# Side chain by side chain: a minibinder for a DUF1439 protein

A phenylalanine on a target helix offered its ring to distant stretches of the binder's chain. It belonged to a largely hydrophobic site, built mainly from helices and strands, on a DUF1439 domain-containing protein from Pasteurellaceae.

Target sequence: MKFLRQCTTLLVASTAILSAKANLLSISEAEINEYLSTKLSEKVPLQDKVGVPQLFELDYNLHSLTSQIGRTDEKKVAISGVIDGILKARGKKYDASIQLNMDTTPYYDPEKGALFLKDVRLLNWSATPAKYQSELQMFLPMLADGLASFLNATPVYTLDETQMKEAMVKKFGKAIIVENGSIKLEASIF

Starting minibinder, 65 residues: DDDDADDAGAGPALFRYPRRFRRFFRRAFREDFGFTSAQINAFTRRHSAPTLFIFGLFALRVPPQ

That phenylalanine was Phe150, and the binder reached from it to the target's strands around Phe56 and Ile98. All structures and binding effects here were computed, and only experiments could confirm them.

## Trial 1: R16N

Arg16, in binder helix 2, lay against target Phe150 and hydrogen-bonded to Thr154. With asparagine, predicted binding was essentially unchanged, and the start remained the running best. Asn16 touched target Gly146 and Phe150 without that hydrogen bond, suggesting the bond was dispensable.

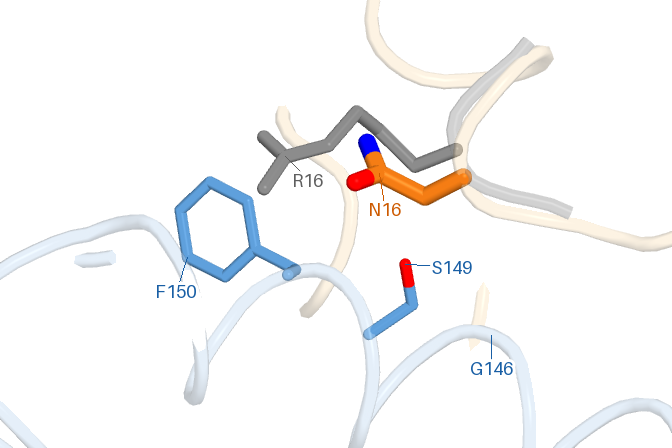
R16N near Gly146, Ser149 and Phe150, with the old binder overlaid on the new pose, the old side chain gray, the new one orange and target residues blue. Each close-up shows one of several predicted models, with close polar atoms joined by dashes; the discussion ignores those that don't recur across predictions.

## Trial 2: F43M

In binder helix 4, Phe43 rested on target Gly51, Val52 and Phe56. Methionine made predicted binding far weaker. No reliable pose emerged, perhaps because a flexible chain could not replace a flat ring against these strands.

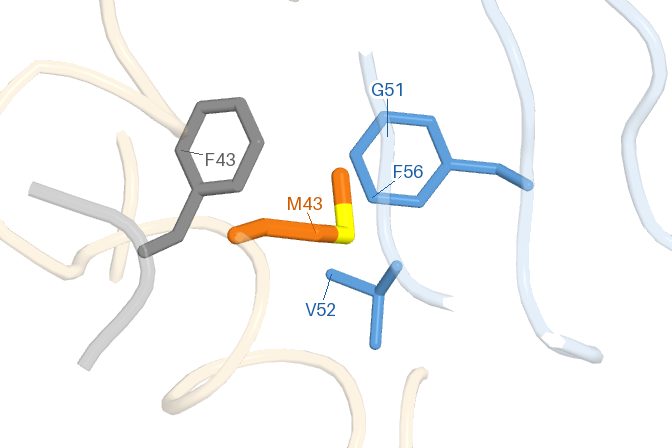
F43M, overlaid on the earlier pose, beside target Gly51, Val52 and Phe56.

## Trial 3: F55V

Phe55, in binder helix 5, contacted target Phe56 and Leu58. The valine variant outperformed the start in silico and became the running best. Val55 kept only the Phe56 contact, so the gain may have come from relieving crowding while staying hydrophobic.

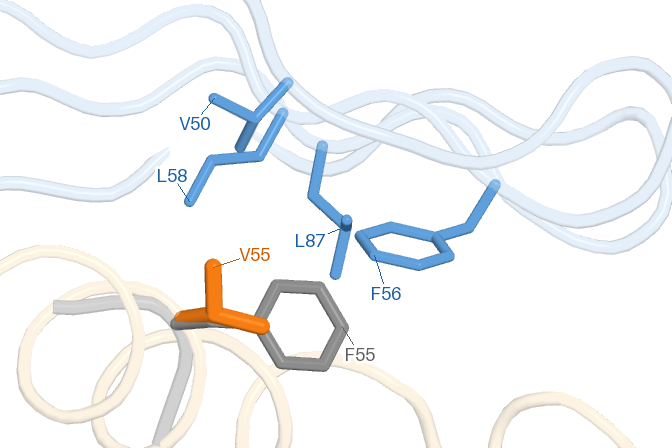
F55V among target Val50, Phe56, Leu58 and Leu87.

## Trial 4: F58L/R61A

Further along helix 5, binder Phe58 sat among target Leu58, Ile83, Asp84, Gly85, Ala96 and Ile98. Binder Arg61 touched target Tyr94, Ala96, Pro129 and Tyr132 and hydrogen-bonded to the Asp95 backbone. Together, the changes were predicted to diminish binding sharply. The binder could not be placed with confidence, plausibly because both side chains lost reach, though their effects were not separated.

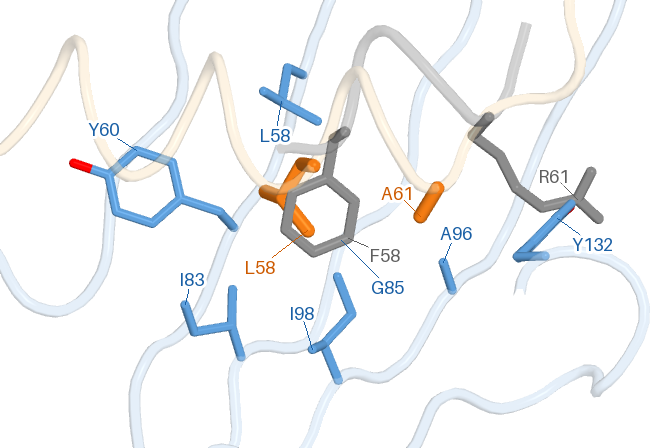
F58L/R61A with target residues including Leu58, Ile83, Ala96 and Tyr132.

## Trial 5: F43H/V55K

Binder Phe43 and Val55 both leaned on target Phe56, with Phe43 also covering target Gly51 and Val52. This variant badly underperformed the running best in silico. It had no dependable pose, and burying a polar ring and a charge in an oily patch was probably costly.

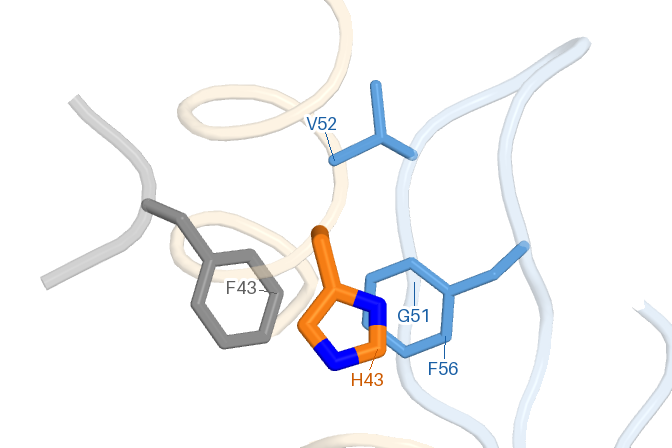
F43H, superposed on the earlier pose, near target Gly51, Val52 and Phe56.

## Trial 6: Y17F/F21Y

The binder's loop residue Tyr17 touched target Gly146 and Phe150, while its Phe21, in helix 3, met target Leu143. Predicted binding was much weaker after the swap. Phe17 kept only Gly146, Tyr21 added target Met142, and binder Arg16 and Arg61 lost their hydrogen bonds. Removing one hydroxyl, or placing another against hydrophobic residues, may have unsettled the fit.

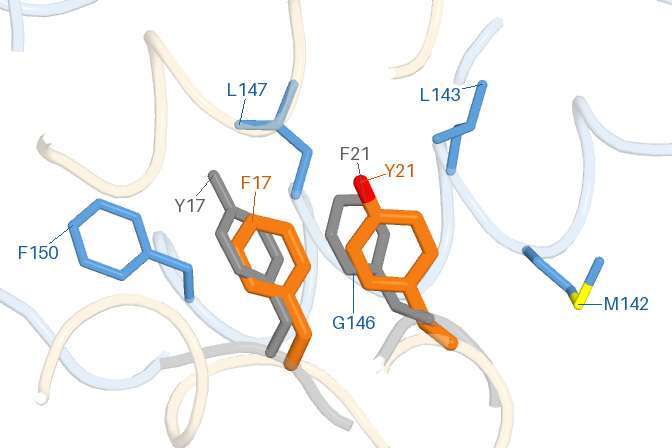
Y17F/F21Y beside target Met142, Leu143, Gly146 and Phe150.

## Trial 7: Y17R/F24V

Binder Tyr17, on target Gly146 and Phe150, changed alongside Phe24 of helix 3, which covered target Phe139, Met142 and Leu143. The result was far weaker predicted binding. The pose shifted, Arg17 found no stable partner, and Val24 lost Leu143, suggesting that one or both rings helped seat the binder.

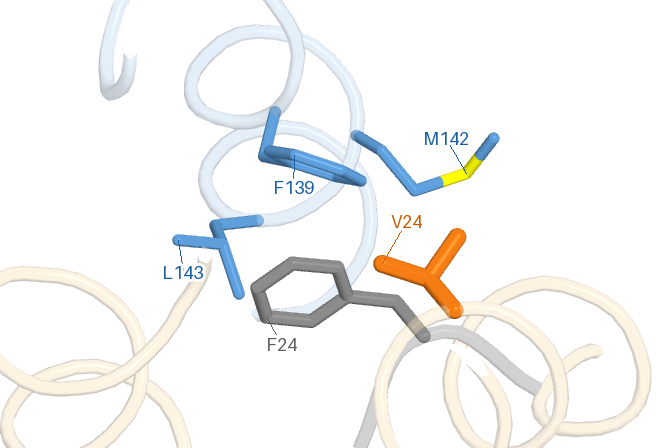
F24V facing target Phe139, Met142 and Leu143.

## Trial 8: I54V

Ile54, in binder helix 5, touched target Tyr60. Valine left predicted binding about level and was not kept. It still reached Tyr60, so the extra methyl group apparently mattered little.

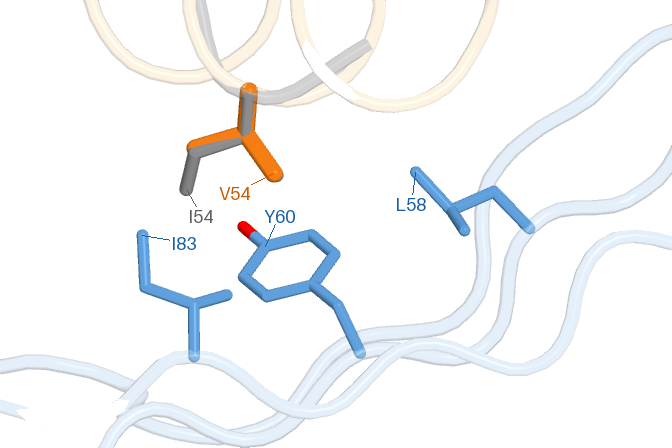
I54V near target Leu58, Tyr60 and Ile83.

## Trial 9: F58S

Binder Phe58, spanning the target's strands around Leu58, Gly85 and Ile98, now changed alone. Serine was predicted to diminish binding severely. No trustworthy pose remained. Glycine leaves room on a sheet for a partner's ring, and a small polar side chain probably left that hollow empty.

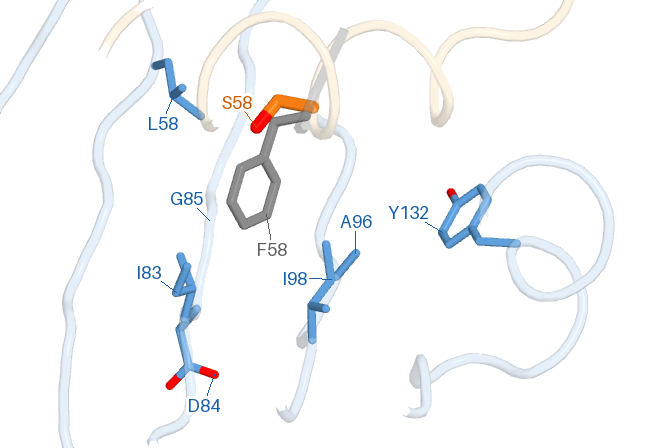
F58S with target residues including Leu58, Ile83, Gly85 and Ile98.

## Trial 10: A49M/V62I

Ala49, in binder helix 5, touched target Phe150, and the binder's loop residue Val62 met target Leu87 and Tyr94. Enlarging both made predicted binding much weaker. Met49 added target Gly146 and Leu147, Ile62 moved to target Tyr132, and binder Tyr17 lost Phe150. Extra bulk at either position may have displaced existing packing.

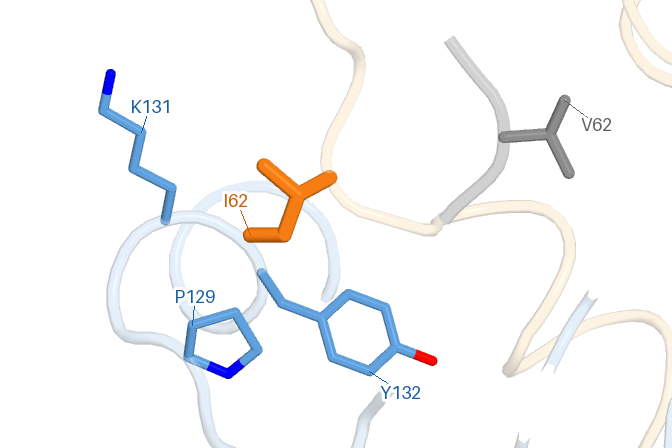
V62I near target Pro129, Lys131 and Tyr132, with the old binder overlaid on the new pose.

## Trial 11: P18Q

Pro18, in a binder loop, lay on target Gly146 and Ser149. Predicted binding hardly moved with glutamine, and proline stayed. Gln18 made no lasting contact, but binder Leu14 reached target Phe150, part of a local rearrangement that may have compensated.

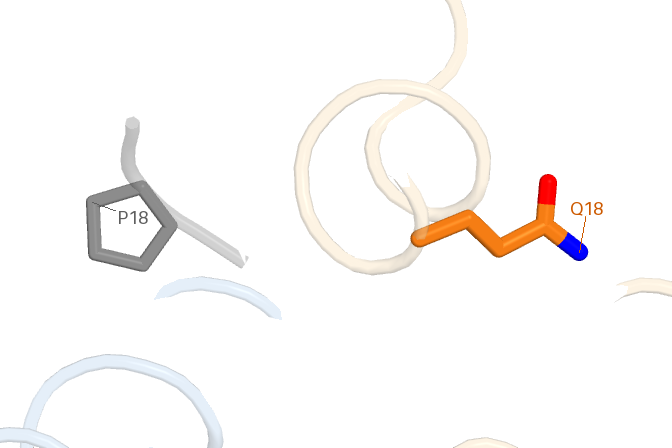
P18Q, with the old binder overlaid on the new pose and no target residue close enough to draw.

## Trial 12: R16F

Binder Arg16 still touched target Phe150 and hydrogen-bonded to Thr154. Phenylalanine was predicted to boost binding and joined Val55 in the running best. Phe16 lay against target Ser149 and Phe150, while neighboring contacts rearranged. Since asparagine had lost the same hydrogen bond without gain, aromatic packing was the likely benefit.

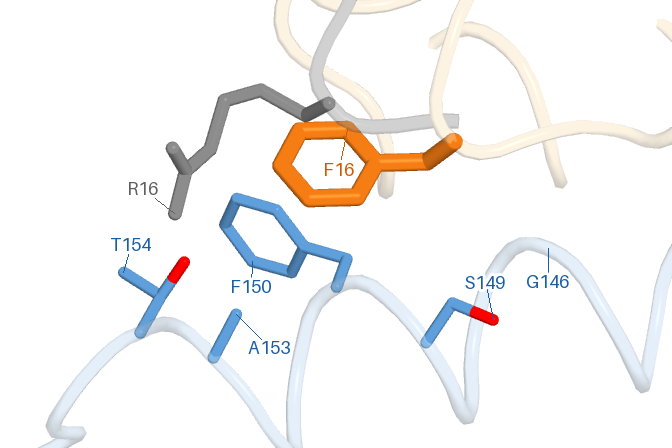
R16F beside target Ser149, Phe150, Ala153 and Thr154.

## Trial 13: D32R/F35A

Asp32, in binder helix 3, made a backbone hydrogen bond with target Arg90, and the binder's loop residue Phe35 covered target Val52, Leu55 and Phe56. Predicted binding was stronger, and both changes were carried forward. Arg32 kept the backbone bond and added a salt bridge to target Glu135, while Ala35 only grazed Leu55. The charge pair may have helped, but neither change was tested alone.

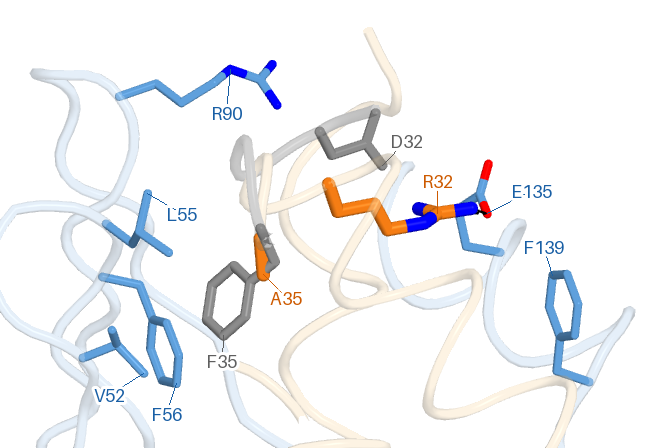
D32R/F35A with target Val52, Leu55, Phe56, Arg90 and Glu135.

## Trial 14: R20W

Arg20, in binder helix 3, rested on target Met142. Tryptophan roughly matched the running best in silico and was not adopted. It touched the same methionine, which apparently accepted a ring as readily as arginine's carbon chain.

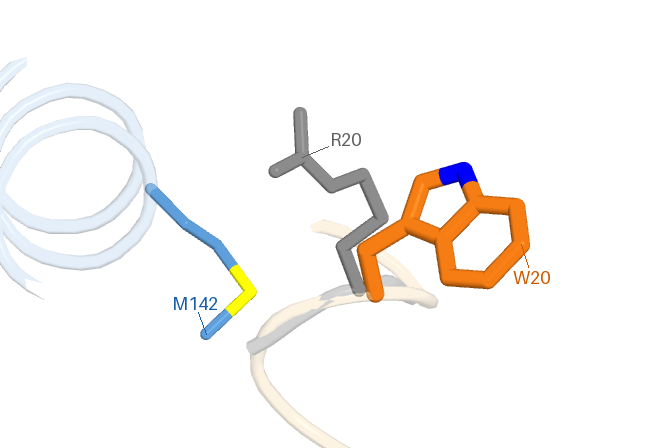
R20W next to target Met142.

## Trial 15: F24V/F43L

Binder Phe24 contacted target Phe139, Met142 and Leu143, and binder Phe43 covered target Val50, Gly51, Val52 and Phe56. The pair underperformed the running best in silico. Val24 retained only Phe139, and Leu43 only Val52 and Phe56. Both remained hydrophobic, so reduced coverage at one or both sites was the likely cost.

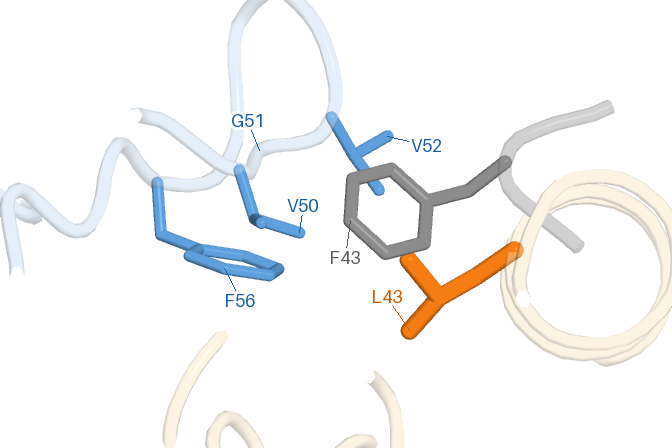
F43L against target Val50, Gly51, Val52 and Phe56.

## Trial 16: F29L

In the running best, Phe29 of helix 3 touched target Phe56. Leucine made little difference to predicted binding and was left out. It had no consistent target contact, suggesting that this ring was peripheral.

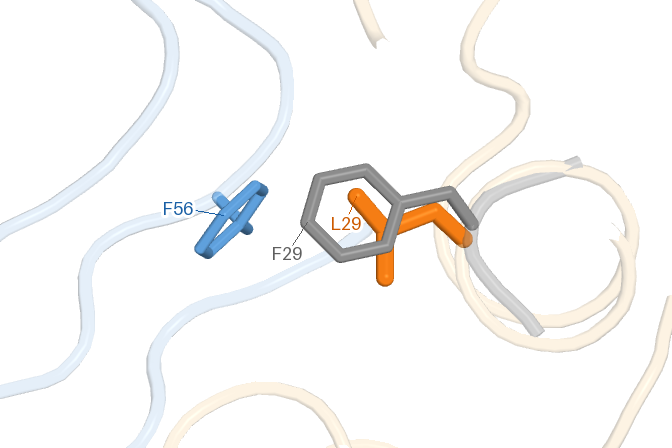
F29L near target Phe56.

## Trial 17: Q39D

Gln39, in binder helix 4, lay against target Val52 and Leu55. With aspartate, predicted binding held steady, so glutamine remained. Asp39 kept both contacts, perhaps with its charge exposed to water.

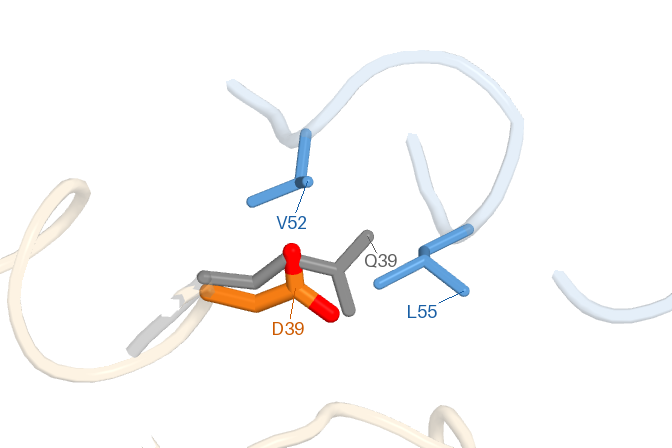
Q39D beside target Val52 and Leu55.

## Trial 18: Q65M

Gln65, at the binder's C-terminus, touched target Arg90. Methionine performed comparably in silico and was not retained. It met the same arginine, and this chain end was probably too exposed to reward added hydrophobicity.

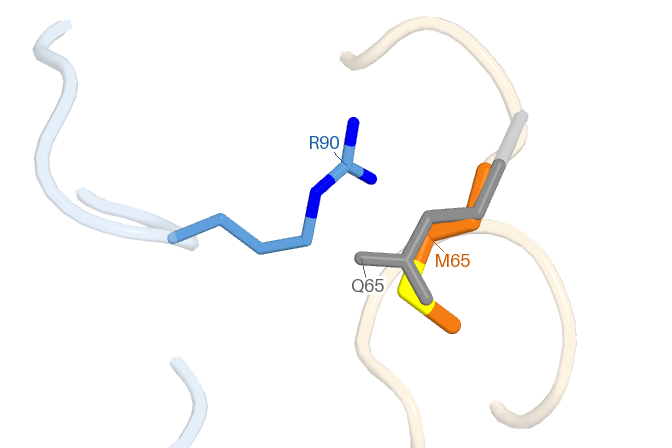
Q65M next to target Arg90.

## R16F/D32R/F35A/F55V and what the target wanted

The overall best design came from trial 13. Its predicted binding was far stronger than the start's, with a confidently modelled interface.

Final sequence: DDDDADDAGAGPALFFYPRRFRRFFRRAFRERFGATSAQINAFTRRHSAPTLFIVGLFALRVPPQ

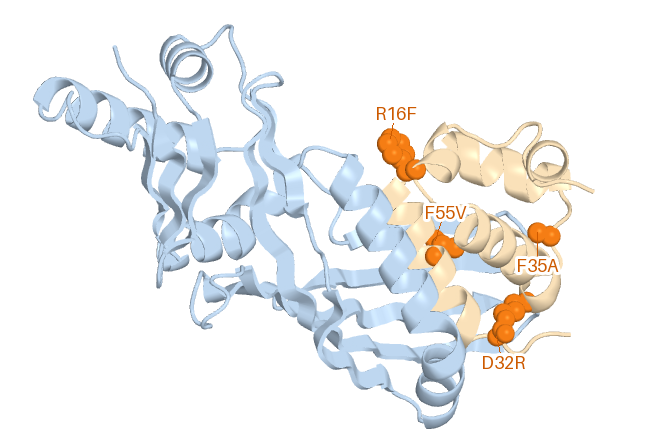
The whole complex, with the target pale blue, the binder pale orange and the R16F/D32R/F35A/F55V side chains as orange spheres.

The predictions favored aromatic rings at binder positions 43 and 58, spread over the target's strands, where single changes to methionine and serine, respectively, were very costly. They also favored phenylalanine at 16 against target Phe150, and a compact hydrophobic residue at 55 beside target Phe56. Binder Arg32, within reach of target Glu135, was favored in combination with Ala35.

Paired changes gave less direct support for keeping the binder's aromatic Tyr17, Phe21 and Phe24, small Ala49 and Val62, and long, hydrogen-bonding Arg61. Binder positions 18, 20, 29, 39, 54 and 65 each tolerated the one change tried. The predictions argued against shrinking the central rings and, more tentatively, against placing polar side chains at 43 and 55 or extra bulk at 49 and 62.